The starting design is a 75-residue minibinder that lays its second and third helices against FabZ, the 3-hydroxyacyl-[acyl-carrier-protein] dehydratase of Dictyoglomus. All structures and binding outcomes here are computed predictions, not measurements.

Target sequence: MREIDILSILPHRFPFLFVDKVIEYKEGESLKAVKNVSYNDYFFIGHFPQRPVMPGVLMVEALAQASGLLLYLTYGEGKDPNSFMAYLAGINNFKFRRNVFPGDVLILEVKIKQTLRNIYKLDTKAFVDDKLVAEGEITIALGG

Starting binder sequence: GPNMTLKELIEVAEEYLKNGGKYSVYELVFMADKIISKFNDDDDDSEESNKLLDKLLELILIAIYQEYKRYKRRN

Co-folded model of the target and the binder:
Amino acid sequence: MREIDILSILPHRFPFLFVDKVIEYKEGESLKAVKNVSYNDYFFIGHFPQRPVMPGVLMVEALAQASGLLLYLTYGEGKDPNSFMAYLAGINNFKFRRNVFPGDVLILEVKIKQTLRNIYKLDTKAFVDDKLVAEGEITIALGG
Amino acid sequence: GPNMTLKELIEVAEEYLKNGGKYSVYELVFMADKIISKFNDDDDDSEESNKLLDKLLELILIAIYQEYKRYKRRN
């Protein structure tokens, strides 16, 4: 698989860019990405000096960013990423199963499960060491 | 107690998106995490609580995205 230039696709930057690398992509179907969790992540400032834990809401943000990458690579490649309009349309049934700590490698798995016109429902799951840490449904509307 | 409820934090996030509220997006993220952790510890899996948690997550993700749209306009 060719190297995917995340910075050319996603507008997000420090401290809320949470996709470090794409490791698997199946056009129109699924994508796997990586977030390396380190002590230097900004969200650990004041988020608990003796018990650093990645906020669950930021795991959801990481999955949303991976979902956006999948949709751009499938439907938007060749277009200016700044003109590719993708909107968060829903979050459903999110569950947090395990804490995530510095040193963990978060594997972000997103899959298109339902398409209706311009609305895409994605099943999303995050793993550390092959154990599920978070899962839920993200709905994205592509507009133009 | 003085702890914010889930419904109260949703209102705070909605006000942030509308008028910019008194909290930064970073503070909203930390407040949301605290509430999410409490519900996981309490094993609260009611349909009402799950829908409110989903709504809070949605609002926070929108707030994060708006931070980068605002930053991009200034640069």

The binder's helix 2 runs from the target's Tyr42 and Phe43, past Pro55, to Phe96. Helix 3 runs back from the target's strand around Ile91, across Val57 and Val60, to the loop spanning Pro11 to Phe16. Each design below is made from and compared with the baseline, meaning the best design so far.

## Design 1

Q: How would you describe the impact of p.Tyr26Met and p.Tyr68Met on binding?

A: Positive, the prediction says, and both enter the baseline. Binder Tyr26 lies against the target's Pro15, Phe16 and Tyr42, whereas methionine meets Tyr42 and Phe43. Binder Met68 gives up tyrosine's hydrogen bonds to the target backbone at Arg13, Phe14 and Phe16, and rests on Pro11, His12 and Phe16. Flexible side chains may let the helices settle better, but neither substitution can be credited alone.

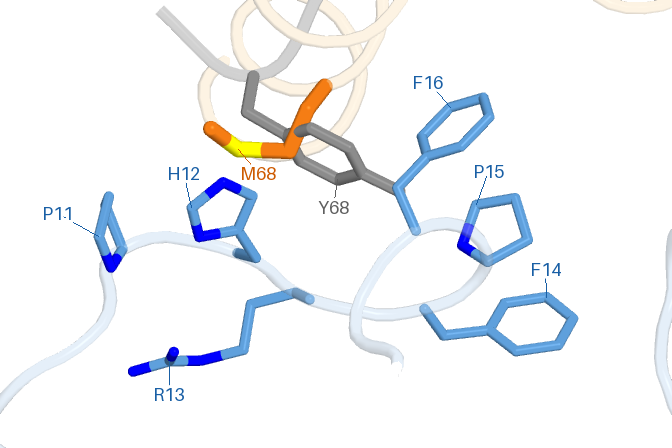
The p.Tyr68Met site, with the old side chain in gray, the new in orange, and target residues Pro11 to Phe16 in blue. Each close-up shows one of several predicted models, with close polar atoms joined by dashes; the discussion ignores those that don't recur across predictions.

## Design 2

Q: Where does p.Asp33Thr belong: stronger binder, weaker binder, or no change?

A: No change is predicted, so the baseline stays. Binder Asp33 hydrogen-bonds to the target's His47 and the backbone of Gly56. Threonine keeps only the contact with target Pro55, suggesting that those bonds add little overall.

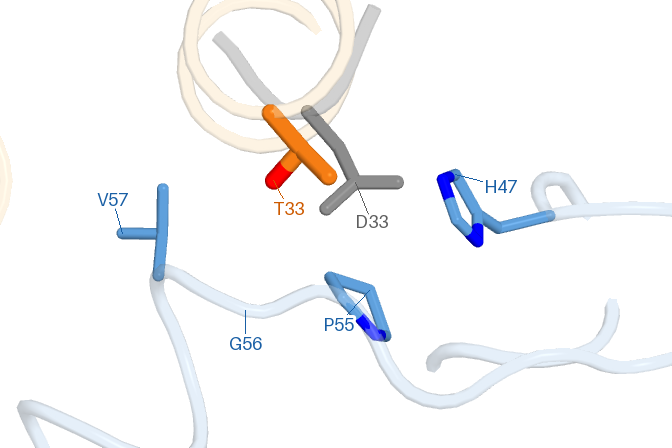
The p.Asp33Thr site beside target His47, Pro55 and Gly56.

## Design 3

Q: Would you expect p.Asp54Phe with p.Met68Phe to help this binder engage the target?

A: No, the pair should greatly hinder engagement and is dropped. Binder Asp54 hydrogen-bonds to the target backbone at Asn93 and Phe94, which a phenyl ring cannot do. The binder adopts a different pose, with Phe54 on target Leu88, Ala89 and Gly90, and Phe68 on target Phe14 and Tyr42. Losing a polar anchor may cause the shift, though either ring could contribute.

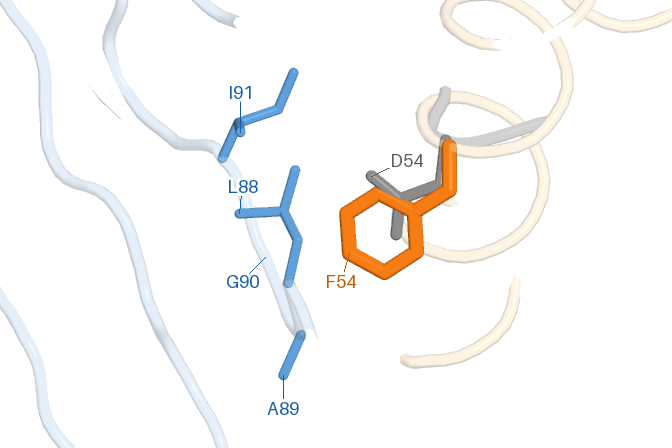
The p.Asp54Phe site near target Leu88 to Ile91, with the old binder laid onto the new pose.

## Design 4

Q: What happens to binding with p.Met26Lys and p.Glu67Gln?

A: It is predicted to go down, and neither is kept. Binder Lys26 retains target Tyr42 and trades Phe43 for Ile45, bonding to its backbone. Binder residue 67 nearly loses contact with target Phe16. A charge may be unwelcome in the aromatic patch, but the two effects are not separated.

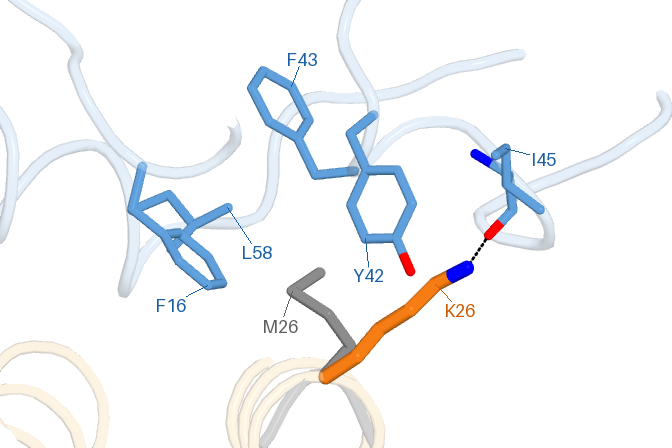
The p.Met26Lys site among target Phe16, Tyr42, Phe43 and Ile45.

## Design 5

Q: How would you describe the impact of p.Asp33Asn?

A: Negligible for predicted binding, so aspartate remains. Binder Asn33 preserves the contact with target Pro55 and the bond to the Gly56 backbone, but lets go of His47. A negative charge appears unnecessary here.

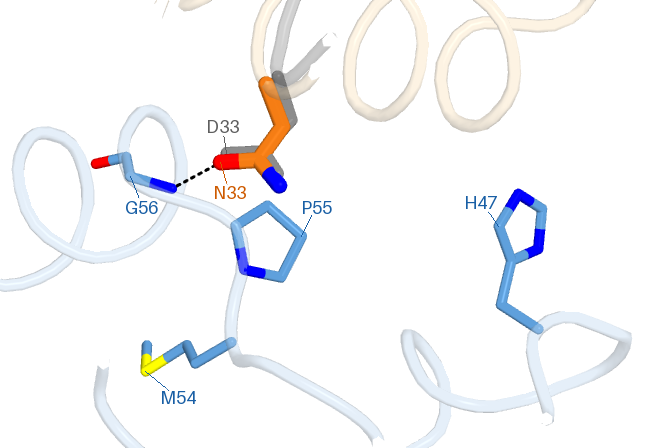
The p.Asp33Asn site with target His47, Pro55 and Gly56.

## Design 6

Q: Do p.Ile36Glu and p.Glu58Asp make a stronger binder, a weaker one, or no difference?

A: A much weaker one, as modelled, and both are discarded. Binder Glu36 still meets target Phe96, but offers a charge to a nonpolar ring. The shorter binder Asp58 only grazes target Ile91, where glutamate rests. Binder Leu57 also loses target Val60 and Phe94, so the pair seems to loosen the central packing.

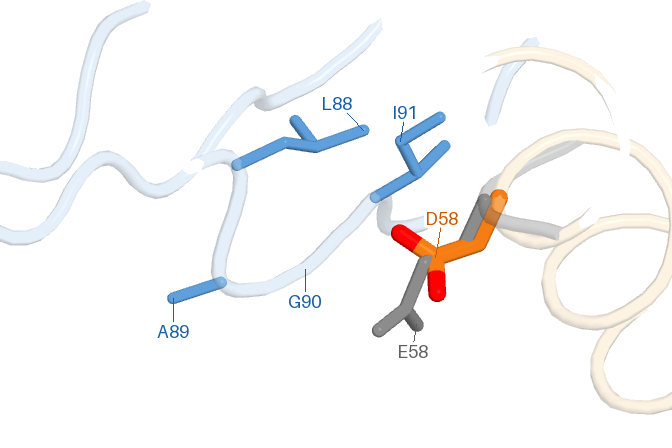
The p.Glu58Asp site opposite target Leu88 to Ile91.

## Design 7

Q: Would you expect p.Met68Leu to help engagement?

A: No, predicted engagement seems unaffected, and methionine stays. Binder Leu68 touches target His12 but lacks methionine's reach to Pro11 and Phe16. That extra reach apparently matters little.

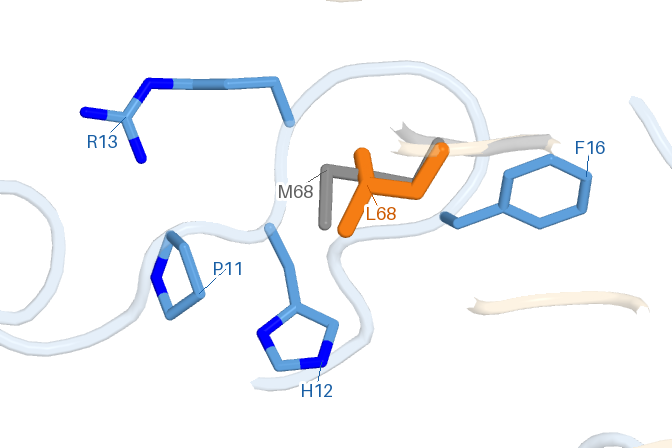
The p.Met68Leu site near target Pro11, His12 and Phe16.

## Design 8

Q: What happens to binding with p.Asp33Leu and p.Leu53Gln?

A: It is expected to stay put, and the baseline stands. Binder Leu33 keeps target Pro55 while forfeiting the bonds to His47 and Gly56. Binder Gln53 bonds to the backbone of target Phe94, a residue that leucine only brushes. The effects may cancel, or both may be small.

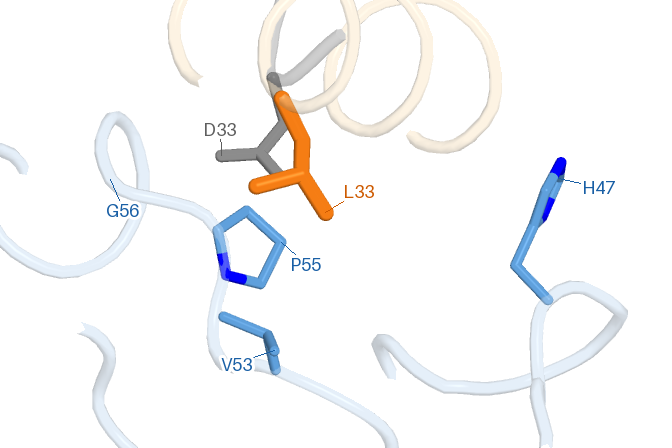
The p.Asp33Leu site beside target His47, Val53, Pro55 and Gly56.

## Design 9

Q: What impact do p.Ile64Trp and p.Glu67Gln have on binding?

A: A negligible one, by prediction, so neither is adopted. Binder Trp64 keeps target Phe16 and Glu61 and adds Phe18 and Leu58. Binder Gln67 stays against target Phe16, while binder Val25 leaves it. Touching more of the target does not necessarily improve a design.

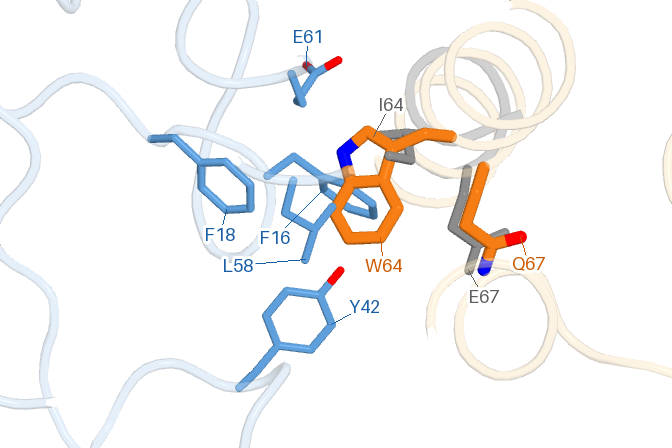
The p.Ile64Trp and p.Glu67Gln sites with target Phe16, Phe18, Leu58 and Glu61.

## Design 10

Q: How would you sort p.Asp54Leu with p.Tyr71Met: stronger, weaker, or unchanged?

A: Far weaker in the prediction, and the pair is set aside. Binder Leu54 still lies on target Ile91 and Asn92, but cannot make aspartate's backbone bonds. Nearby, binder Asn50 loses its bond to target Lys95. Binder Met71 keeps target Pro15 and loses Phe16. As in design 3, suspicion falls on removing Asp54, although a second substitution again clouds the verdict.

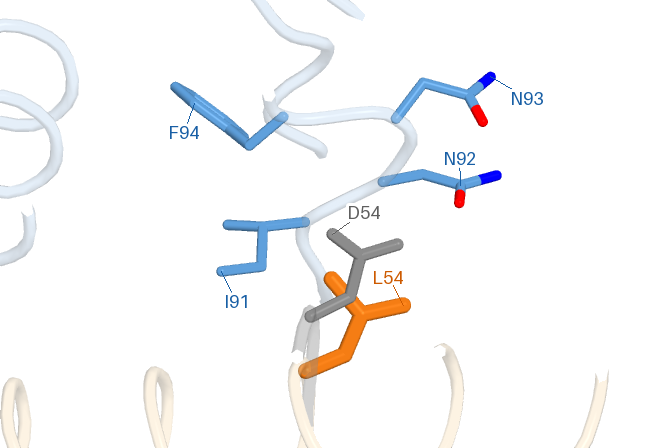
The p.Asp54Leu site against target Ile91 to Phe94.

## Design 11

Q: Would you expect p.Phe30Leu and p.Tyr71Trp to help the binder engage?

A: Yes, they are predicted to help, and both join the baseline. Binder Leu30 keeps only target His47, giving up Phe43, Gly46 and Pro55. Binder Trp71 adds target Phe14 and Tyr42 to Pro15 and Phe16, and binder Lys72 gains a bond to the backbone of target Pro11. The benefit could come from less bulk at 30, broader packing at 71, or both.

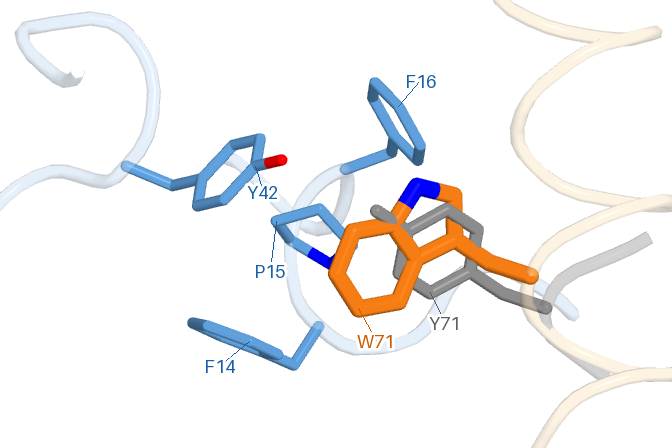
The p.Tyr71Trp site with target Phe14, Pro15, Phe16 and Tyr42.

## Design 12

Q: What happens to binding in the p.Ile36Trp variant?

A: Predicted binding falls sharply, so isoleucine stays. Binder Ile36 touches target Phe96, and tryptophan extends to Val57, Val60 and Phe94. Binder Leu57 already covers these in the starting pose, so crowding is plausible. The distant bond from binder Lys72 to target Pro11 also disappears, but the contacts alone do not explain so large a loss.

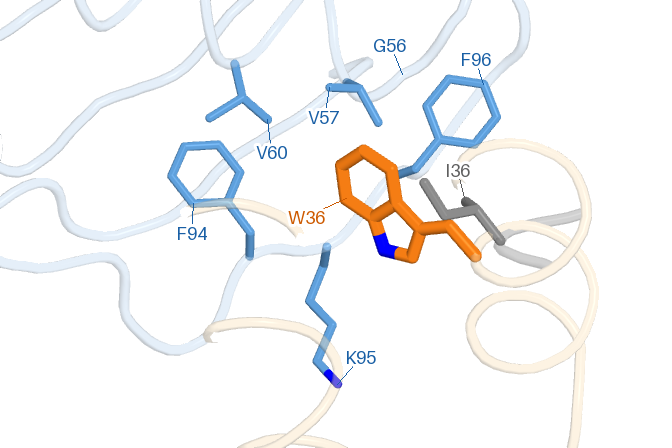
The p.Ile36Trp site among target Val57, Val60, Phe94 and Phe96.

## Design 13

Q: How would you describe the impact of p.Trp71Arg?

A: Negligible, as computed, and tryptophan is retained. Binder Arg71 merely skims target Phe14 and Pro15, abandoning Phe16 and Tyr42. New contacts, including binder Val25 on target Phe16 and binder Tyr65 on target His12, may compensate. Either way, the large ring appears dispensable, which cautions against crediting it for design 11.

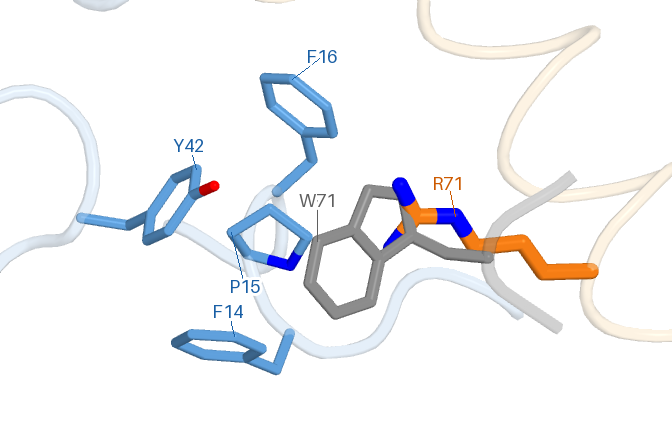
The p.Trp71Arg site near target Phe14, Pro15, Phe16 and Tyr42.

## Design 14

Q: Which bin fits p.Asp33Glu with p.Leu61Asp: stronger, weaker, or no change?

A: Weaker, by a large predicted margin, and both are rejected. Binder Glu33 keeps aspartate's contacts and adds target His47. Binder Asp61 loses leucine's packing on target Val60 and brings a negative charge close to target Glu61. Since other replacements at 33 are tolerated, repulsion and lost packing at 61 are the likelier causes.

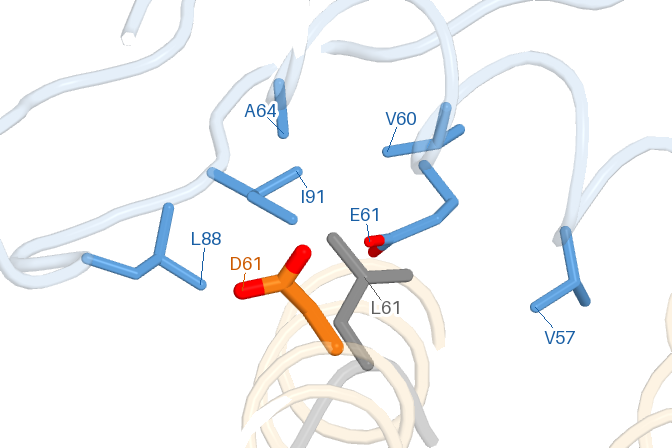
The p.Leu61Asp site facing target Val60, Glu61 and Leu88.

## Design 15

Q: Would you expect p.Leu61Tyr and p.Lys72Tyr to aid engagement?

A: No, they are expected to hinder it, and the baseline holds. Binder Tyr61 leaves target Val60 and gains Ala64 and Ile91. Binder residue 72 moves its backbone bond from target Pro11 to Arg13. Binder Asp54 also swaps its bond to target Phe94 for one to Asn92, hinting that added bulk nudges helix 3.

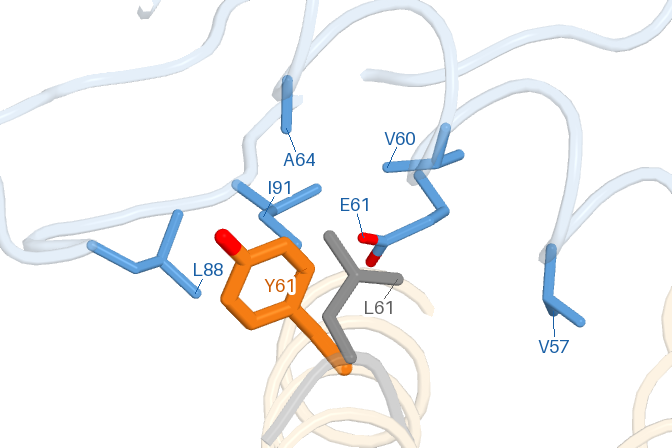
The p.Leu61Tyr site with target Val60, Glu61, Ala64, Leu88 and Ile91.

## Design 16

Q: What happens to binding with p.Glu58Asp and p.Ile60Phe?

A: It drops steeply in the prediction, so neither goes forward. Binder Asp58 again scarcely reaches target Ile91, and binder Phe60, despite its size, largely loses isoleucine's contact with target Val57. Both designs containing p.Glu58Asp fare badly, suggesting that length matters there, though neither isolates it.

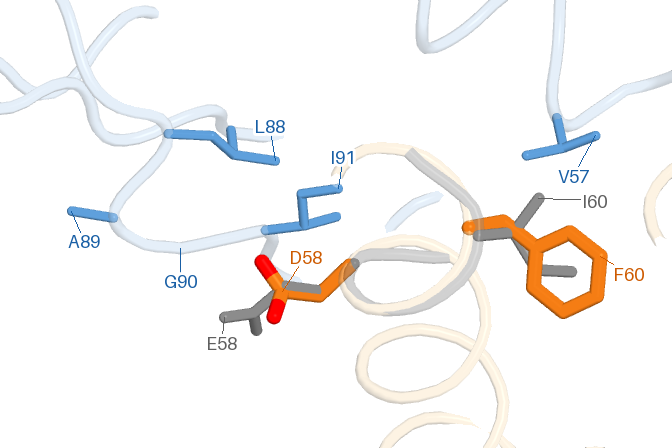
The p.Glu58Asp and p.Ile60Phe sites with target Val57 and Leu88 to Ile91.

## Design 17

Q: How would you describe the impact of p.Met26Trp?

A: Positive for predicted binding, and it enters the baseline. Binder Met26 by now touches only target Phe43, whereas tryptophan spans Pro15, Phe16, Tyr42, Phe43 and Ile45. Its broad ring plausibly bridges these largely nonpolar surfaces, outweighing the contact that binder Trp71 loses with target Phe14.

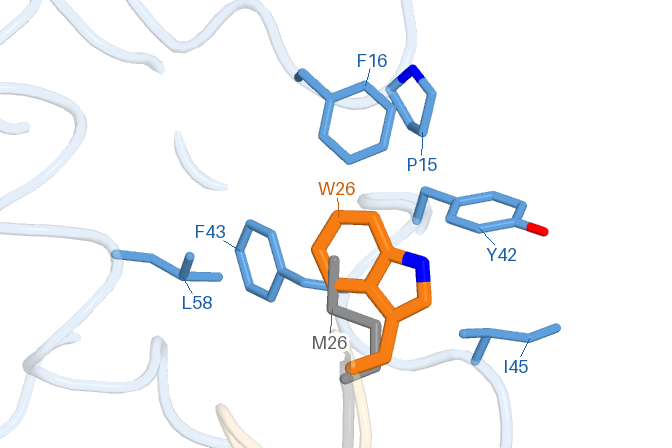
The p.Met26Trp site among target Pro15, Phe16, Tyr42, Phe43 and Ile45.

## Design 18

Q: Where does p.Leu61Pro belong: stronger binder, weaker binder, or no change?

A: A weaker binder is predicted, so leucine remains. Binder Pro61 keeps target Leu88 but loses Val60 and Glu61. Proline also lacks the backbone hydrogen that helices use for bonding, so it may disturb helix 3.

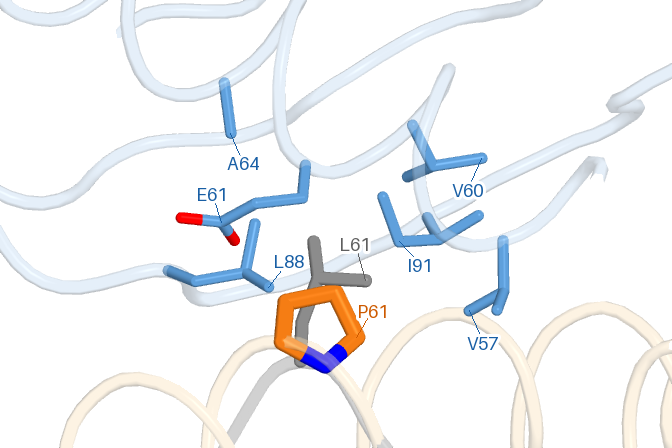
The p.Leu61Pro site opposite target Val60, Glu61 and Leu88.

## What this target wants

The best design is design 17, predicted to be far better than the start. It carries p.Tyr26Trp, p.Phe30Leu, p.Tyr68Met and p.Tyr71Trp, and its interface is modelled with confidence.

Final binder sequence: GPNMTLKELIEVAEEYLKNGGKYSVWELVLMADKIISKFNDDDDDSEESNKLLDKLLELILIAIYQEMKRWKRRN

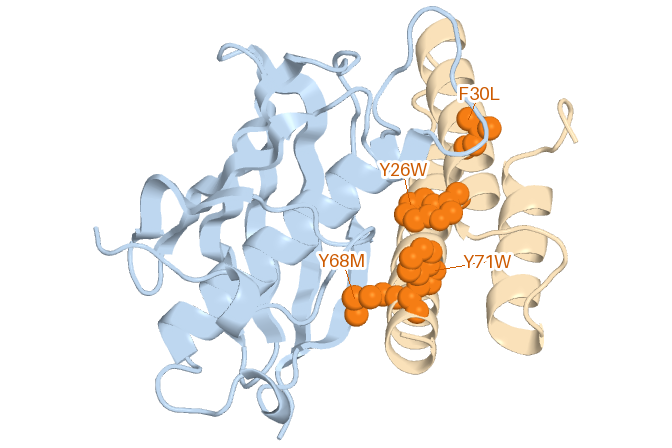
The whole final complex, with the target in pale blue, the binder in pale orange, and side chains that differ from the start as orange spheres.

The predictions favor a center of medium-sized aliphatic side chains: binder Val29, Ile36, Leu57, Ile60 and Leu61, covering the target around Val57, Val60, Leu88 and Phe96. Beside it, they favor tryptophan at binder position 26, the one gain traced to a single substitution, against the target's Phe16, Tyr42 and Phe43.

Along the target's Ile91 to Phe94 stretch, they favor binder Asp54 for backbone hydrogen bonds and Glu58 for reach, although that evidence comes from paired substitutions. Binder Leu30 likewise arrives as part of a pair. Binder positions 33, 64, 68 and 71 appear more forgiving.

The changes to avoid in the binder appear to be charge at 26, charge or bulk at 36, a nonpolar residue at 54, shortening at 58, an aromatic ring at 60, and an acid, bulky ring or proline at 61.